# Mutating a minibinder against a DUF3489 domain-containing protein

The target is the DUF3489 domain-containing protein from *Agarilytica rhodophyticola*.

Target sequence: MIKLTNTQTTILSNAAQRETGSIYPLPNTINKGIESRVISSLIKKQFIDEKNGDYTINANGFKAIGLAPREKSKTSKNDIILQLVSAKEGATLEALCEATSWQKHSVRGAISTLKTKGHKIVSSKDKDGSRTYTLKKDPTPSISSGH

Starting binder sequence: SMSPEERREAELERVWLMVQRRFIREVARERGLSESQVFFDKYYMEMAEARVEKEMAEEVRRRQ

Modelled complex:
Amino acid sequence: MIKLTNTQTTILSNAAQRETGSIYPLPNTINKGIESRVISSLIKKQFIDEKNGDYTINANGFKAIGLAPREKSKTSKNDIILQLVSAKEGATLEALCEATSWQKHSVRGAISTLKTKGHKIVSSKDKDGSRTYTLKKDPTPSISSGH
Amino acid sequence: SMSPEERREAELERVWLMVQRRFIREVARERGLSESQVFFDKYYMEMAEARVEKEMAEEVRRRQ
């Protein structure tokens, strides 16, 4: 049976309390000399996930400290927007705001950034005056209407 | 023409974009990542959100 050290339990418990699930900041008792070893042990035991130099508690980590895994999504809000506008029907501005907990200007700003990064997001007004955003696939040659 | 509310929302969007893009560029440079890697990274974008919220609140206050 693999047991957690007091240090590992503290790290996981702190991470479990954060909405991000991040292990950072680490307890003050952990110095640079032991940080790498402790993190590597948590990774090897599969209690945390690594992405771009950051570490977050996962379902196994919650179980290891006796907690149920949180149901809350860990997907970035920009990913949520991209996923929703990728659906065939797209997404209204209101639906995007609800899914991200962002205000309208934040969602519109994120859509603008997605467009700058090359995503072909178009919008149209519905009958109710609501604006719906849709992600277009790779552009295909279109034949313009002739005269 | 734009309503007063529409003008306010457009200005808020512009400030939001400015702050977020600056943060993304700073993180990308500091960590050796592309801007796209930062933009889709859950951890960095949560940090960006906190920075943007702080700066947006300051901007709204300055407009009073």

The structures and changes in binding described here are all computed predictions, not measurements.

## F40N

F40N would impair recognition of the target. True?

Not true; recognition is predicted to improve. Binder F40, in helix 2, lies against target N78, L82 and L114, whereas asparagine has no lasting partner. The binder docks differently, so removing the ring may allow a better overall fit. F40N joins the parent sequence.

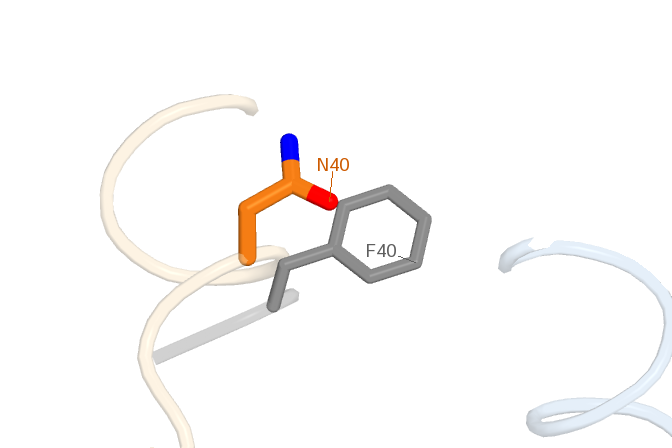
F40N, with the old binder overlaid on the new pose, the old side chain gray and the new orange; target residues, blue in close-ups, are too distant to appear. The close-ups each come from a single predicted structure, whose polar contacts are dashed; the text counts only contacts that most of the models share.

## E9R

Following E9R, how does the binder compare with the parent sequence?

It is predicted to bind far worse. Binder E9, in helix 1, hydrogen-bonds to target H105, including its backbone. Arginine loses these bonds and brings a positive charge near target R108, which probably repels it. E9 stays.

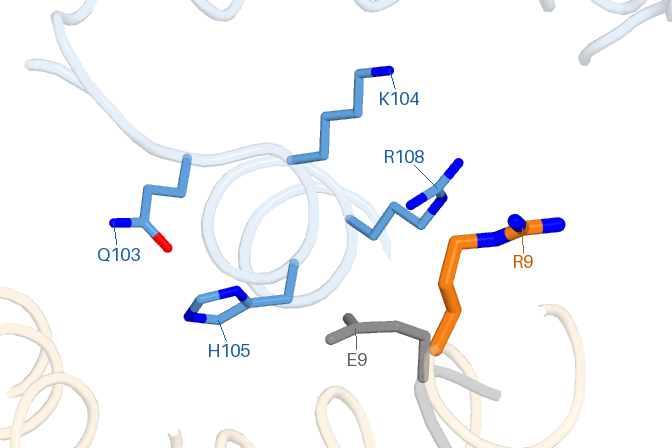
E9R beside target Q103, K104, H105 and R108.

## L17T

Is the L17T variant worse at binding than the parent sequence?

Yes, it is modelled as worse. Binder L17, in helix 1, rests on target G109 and S112. Glycine leaves room for a bulky partner, and threonine, which keeps no stable contact, seems too short to fill it. Leucine is retained.

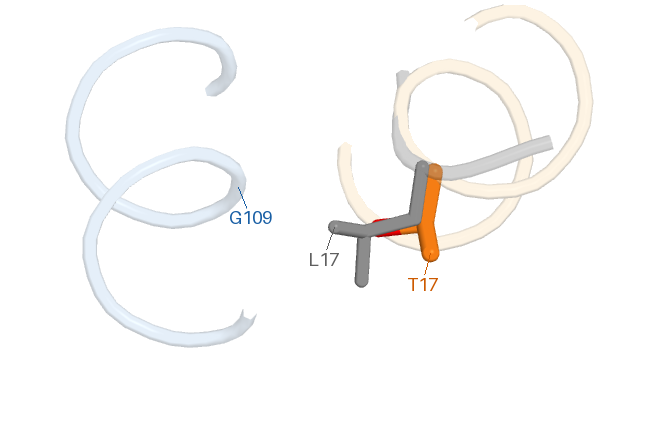
L17T near target G109, with the old binder overlaid on the new pose.

## M56E

In what direction, if any, would M56E move binding?

Predicted binding stays about level. Binder M56, in helix 3, only grazes target H105, while glutamate forms salt bridges with target R108 and R131 in a different docking arrangement. That rearrangement, or the cost of stripping water from the charges, may offset the attraction. The mutation is not kept.

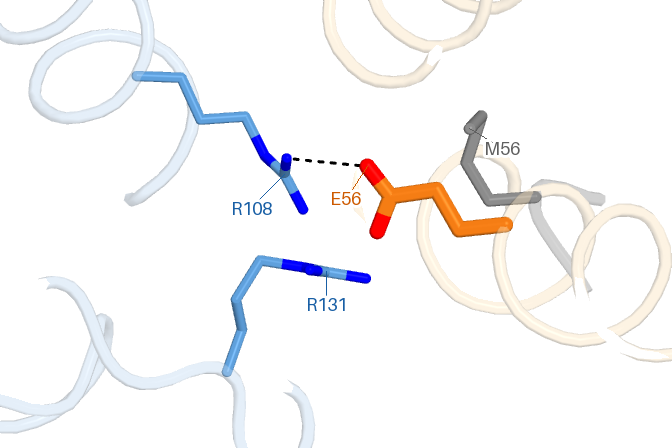
M56E with target R108 and R131, the old binder superimposed on the new pose.

## E53H

Is it true that E53H would impair recognition?

Yes, recognition is expected to weaken. Binder E53, in helix 3, lies against target W102 and hydrogen-bonds to target S106. Histidine keeps only the W102 contact, the binder shifts, and its W16 leaves target A110. A carboxylate appears the better partner for the serine hydroxyl, and E53 remains.

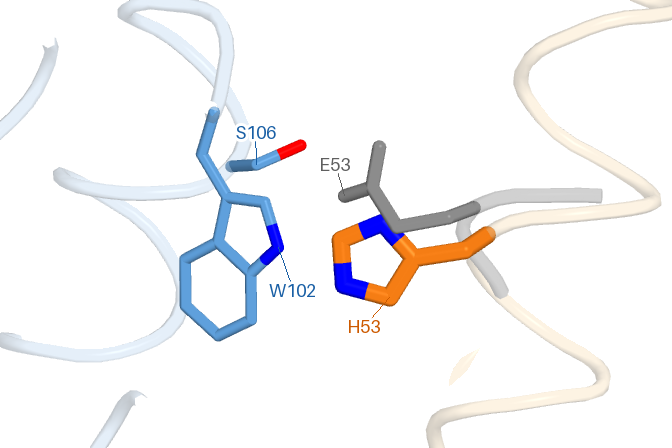
E53H with target W102 and S106, the old binder overlaid on the new pose.

## L12Y/W16Q

How does binding after L12Y/W16Q compare with that of the parent sequence?

It is predicted to be far worse. In helix 1, binder L12 meets target H105, while binder W16 covers target S106, G109 and A110 and hydrogen-bonds to S106. The variant cannot be placed reliably, so its contacts are unknown. Losing a broad ring over these small residues is a plausible cause, but the two mutations cannot be judged separately. Neither is kept.

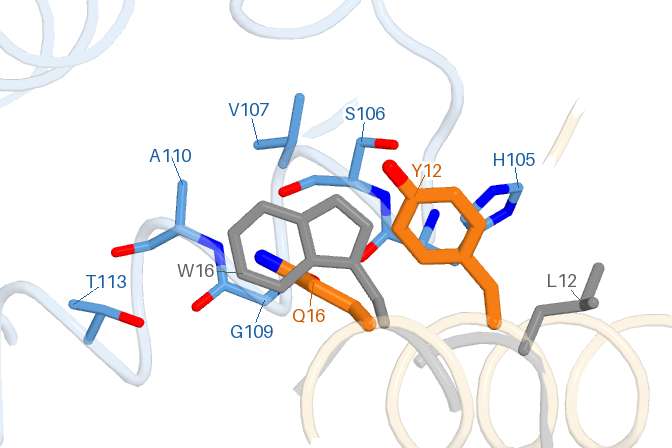
L12Y/W16Q overlaid on the earlier pose, with target H105, S106, G109 and A110 among the residues shown.

## Q20V/E49Y

Does Q20V/E49Y bind worse than the parent sequence?

No, it is predicted to bind better. In helix 1, valine gives up the hydrogen bond from binder Q20 to target T113 and finds no steady replacement. In helix 3, binder E49 hydrogen-bonds to target N78 and touches target W102; tyrosine preserves both interactions and also lies against target K77 and N78. As the binder shifts, its K42 settles against target D79 and its E46 hydrogen-bonds to the backbone of target K77.

Tyrosine's combination of a broad ring and a polar tip may suit this patch, though neither mutation is tested alone. Both join F40N in the parent sequence.

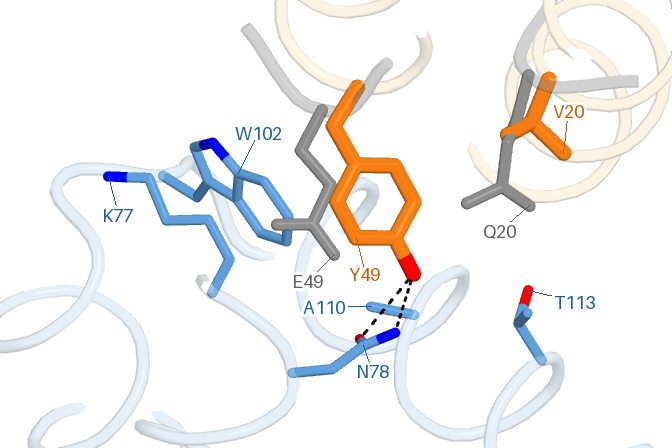
Q20V/E49Y with target K77, N78, W102, A110 and T113, the old binder overlaid on the new pose.

## M45L

Which way, if at all, would M45L move binding?

Sharply downward, in the prediction. Binder M45, in helix 3, brushes target N78 and T113, and leucine brushes target N78 and K117. The binder shifts and its Y49 loses target K77. The light contacts at position 45 explain little, though a branched side chain may fit less easily than flexible methionine. M45 stays.

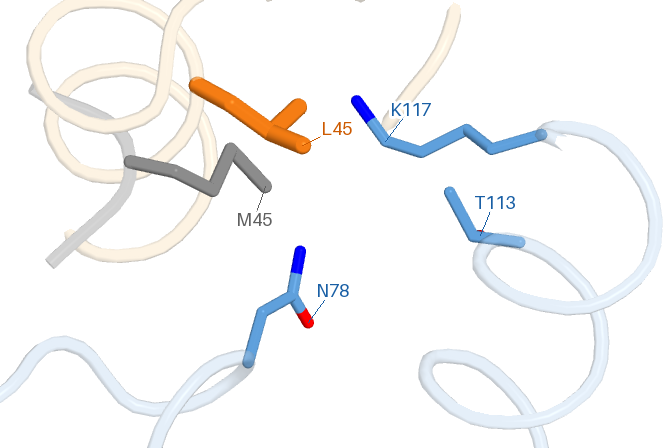
M45L near target N78, T113 and K117.

## Y44K

Y44K would impair recognition of the target. Is that so?

It is, and the predicted loss is large. Binder Y44, in helix 3, has only a glancing contact with target R70. With lysine the binder shifts, and the new side chain just reaches target N52. These contacts do not account for so great a loss. Tyrosine is retained.

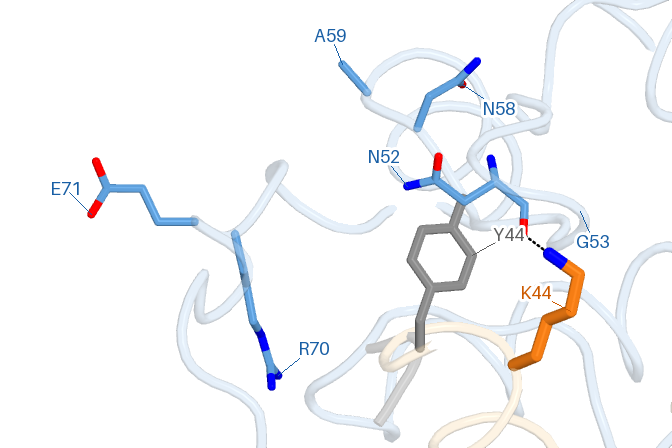
Y44K with target N52, G53, N58, A59, R70 and E71.

## M47F

Following M47F, how does the binder fare against the parent sequence?

Its computed binding is far worse. Neither side chain at this helix 3 position holds a target contact, yet the binder shifts. Its K42 no longer rests on target D79, and its E46 and Y49 lose their hydrogen bond and packing, respectively, with target K77. The rigid ring may disturb the seating of the helix indirectly. M47F is dropped.

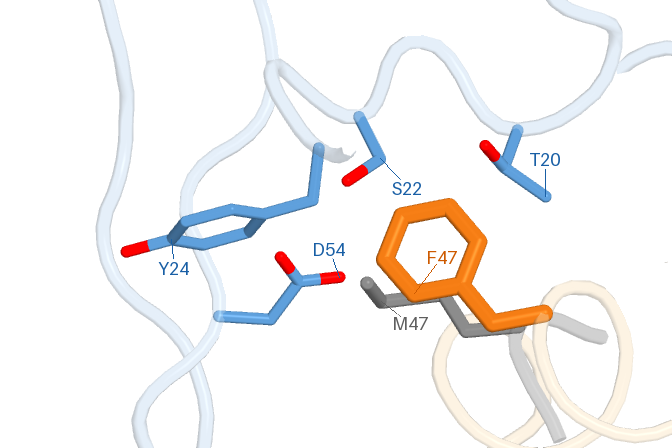
M47F with target T20, S22, Y24 and D54, the old binder superimposed on the new pose.

## R31N/D41K

Is R31N/D41K a weaker binder than the parent sequence?

Yes, it is predicted to be much weaker. Binder position 31, in helix 1, has no lasting target contact before or after. Binder D41, in a loop, has none either, while lysine hydrogen-bonds to the backbone of target G53. Despite this bond, the shifted binder loses the packing of its K42 on target D79 and its Y49 on target K77. Either mutation could contribute, and both are discarded.

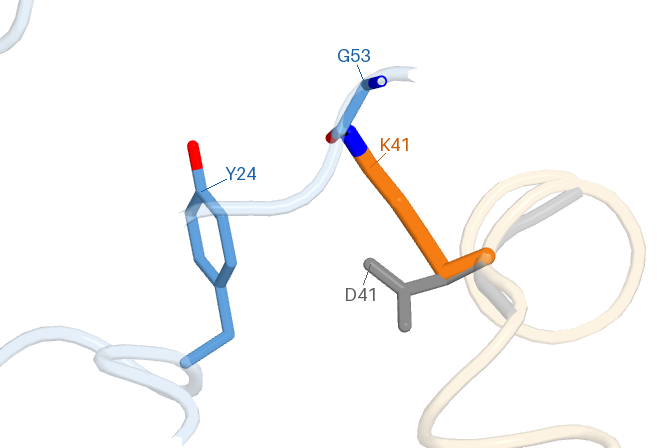
D41K with target Y24 and G53, the old binder overlaid on the new pose.

## D41M

In what direction, if any, would D41M take binding?

Predicted binding falls steeply. Methionine gains a contact with target Y24, but the binder shifts and its K42 stops packing against target D79. Both replacements of binder D41 add a contact in a variant that fares poorly, suggesting that aspartate itself matters, perhaps by capping the start of helix 3. D41 stays.

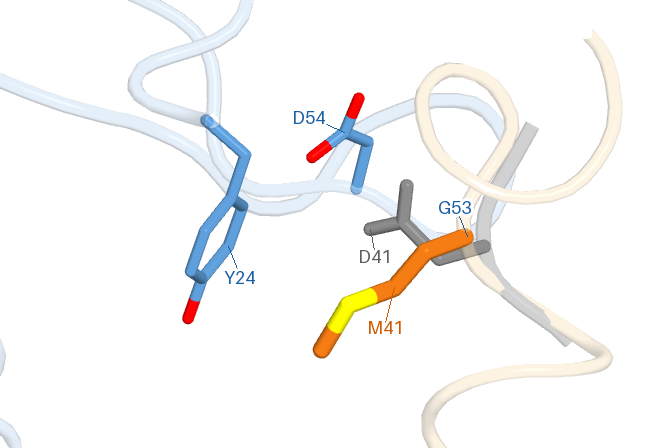
D41M with target Y24, G53 and D54, the old binder overlaid on the new pose.

## E46P/M56R

E46P/M56R would impair recognition. True?

True, recognition is expected to suffer greatly. Binder E46 touches target S76 and hydrogen-bonds to the backbone of target K77, while binder M56 skims target H105. No dependable placement emerges for the variant. Proline could distort helix 3, and arginine could be repelled by target R108 and R131, but neither effect is isolated. The parent sequence is unchanged.

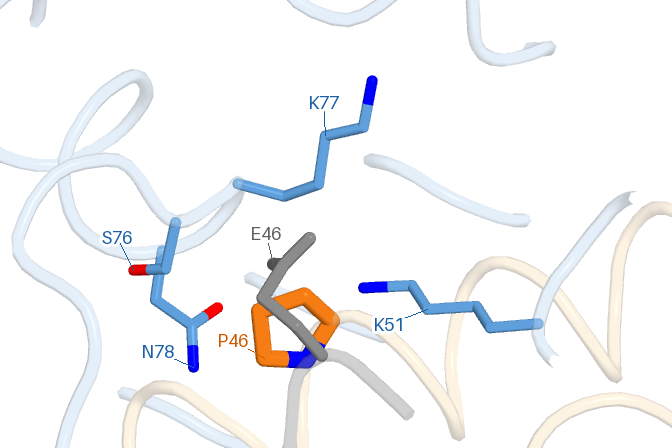
E46P overlaid on the earlier pose, with target K51, S76, K77 and N78.

## K42R

With K42R, how does binding compare with that of the parent sequence?

It is modelled as worse. Binder K42, in helix 3, both rests against target D79 and forms a salt bridge with it. Arginine keeps the bridge and adds one to target E19, but the close packing goes, the binder shifts, and its Y49 loses target K77. Shape therefore seems to matter alongside charge. Lysine is kept.

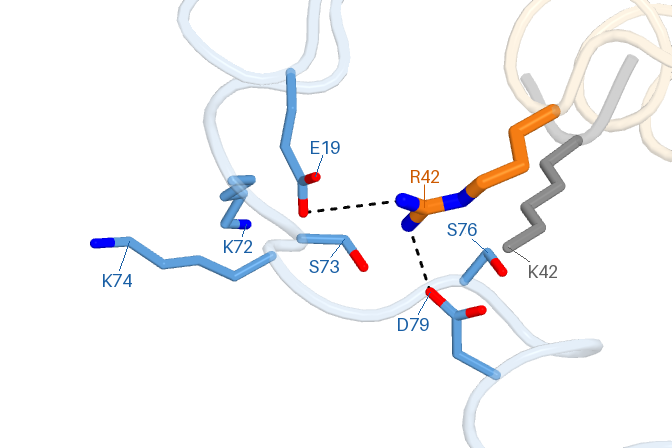
K42R with target E19, K72, S73, K74, S76 and D79.

## R31S/N40T

Is the R31S/N40T variant worse at binding than the parent sequence?

Yes, far worse by prediction. Neither arginine nor serine at binder position 31 steadily engages the target. Threonine loses the faint contact between binder N40 and target K117, and binder Y49 parts from target K77. The local contacts offer little explanation, and the blame cannot be assigned to one mutation. Neither is carried forward.

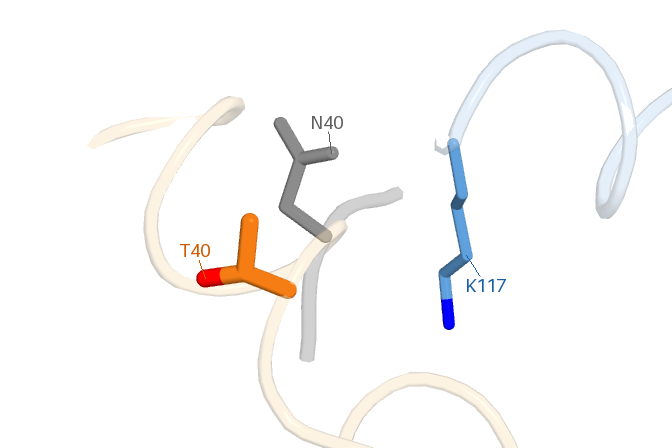
N40T near target K117.

## L12F

Which way, if any, would L12F move binding?

Far downward, according to the prediction. Both leucine and phenylalanine sit against target H105, but with the larger ring the binder shifts and its K42 loses its packing on target D79. Extra bulk here may unsettle the wider interface, which would also fit the result for L12Y/W16Q. L12 stays.

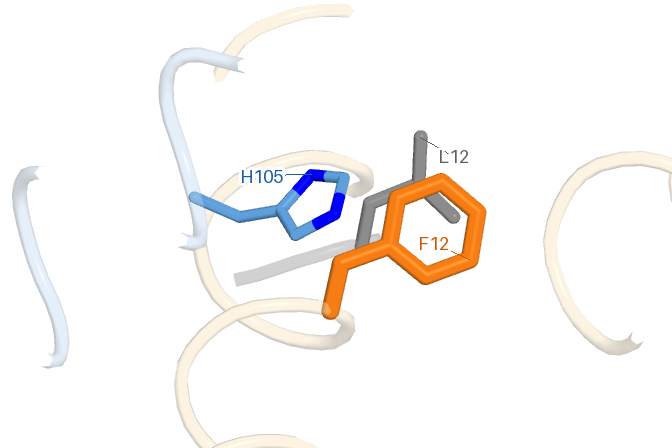
L12F beside target H105.

## F40N/Q20V/E49Y

Which design comes out best?

The binder carrying F40N/Q20V/E49Y does. It is predicted to bind far better than the start, with a confidently modelled interface.

Final binder sequence: SMSPEERREAELERVWLMVVRRFIREVARERGLSESQVFNDKYYMEMAYARVEKEMAEEVRRRQ

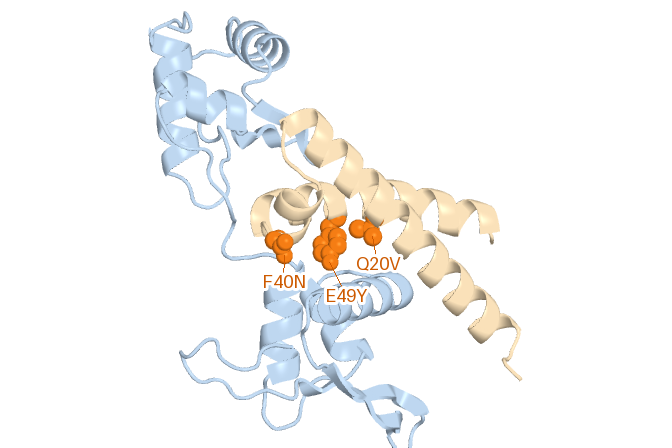
The whole final complex, with the target pale blue, the binder pale orange and the side chains that differ from the start as orange spheres.

What does this target want from a binder?

In binder helix 1, the predictions favor leucine at 12 against target H105, tryptophan at 16 over target S106, G109 and A110, and leucine at 17 against target G109 and S112. Binder E13 lies along target H105 and R108, and glutamate is preferred to arginine at binder position 9. In helix 2, binder F39 sits against target T113, T116 and K117, while asparagine is favored over phenylalanine at binder position 40.

In helix 3, they favor lysine at 42 for target D79, tyrosine at 49 for target K77, N78 and W102, and glutamate at 53 for target W102 and S106. Binder Y43 contacts target R70, and binder E46 bonds to the backbone of target K77. The support for binder Y49 comes only in combination with V20.

The predictions argue against aromatic bulk at binder position 12, a short polar residue at 17, and the replacements tried at binder D41, Y44, M45 and M47, although those residues make little or no target contact. They favor preserving the fit of helix 3 against target K77 and D79 over adding a contact that disturbs it.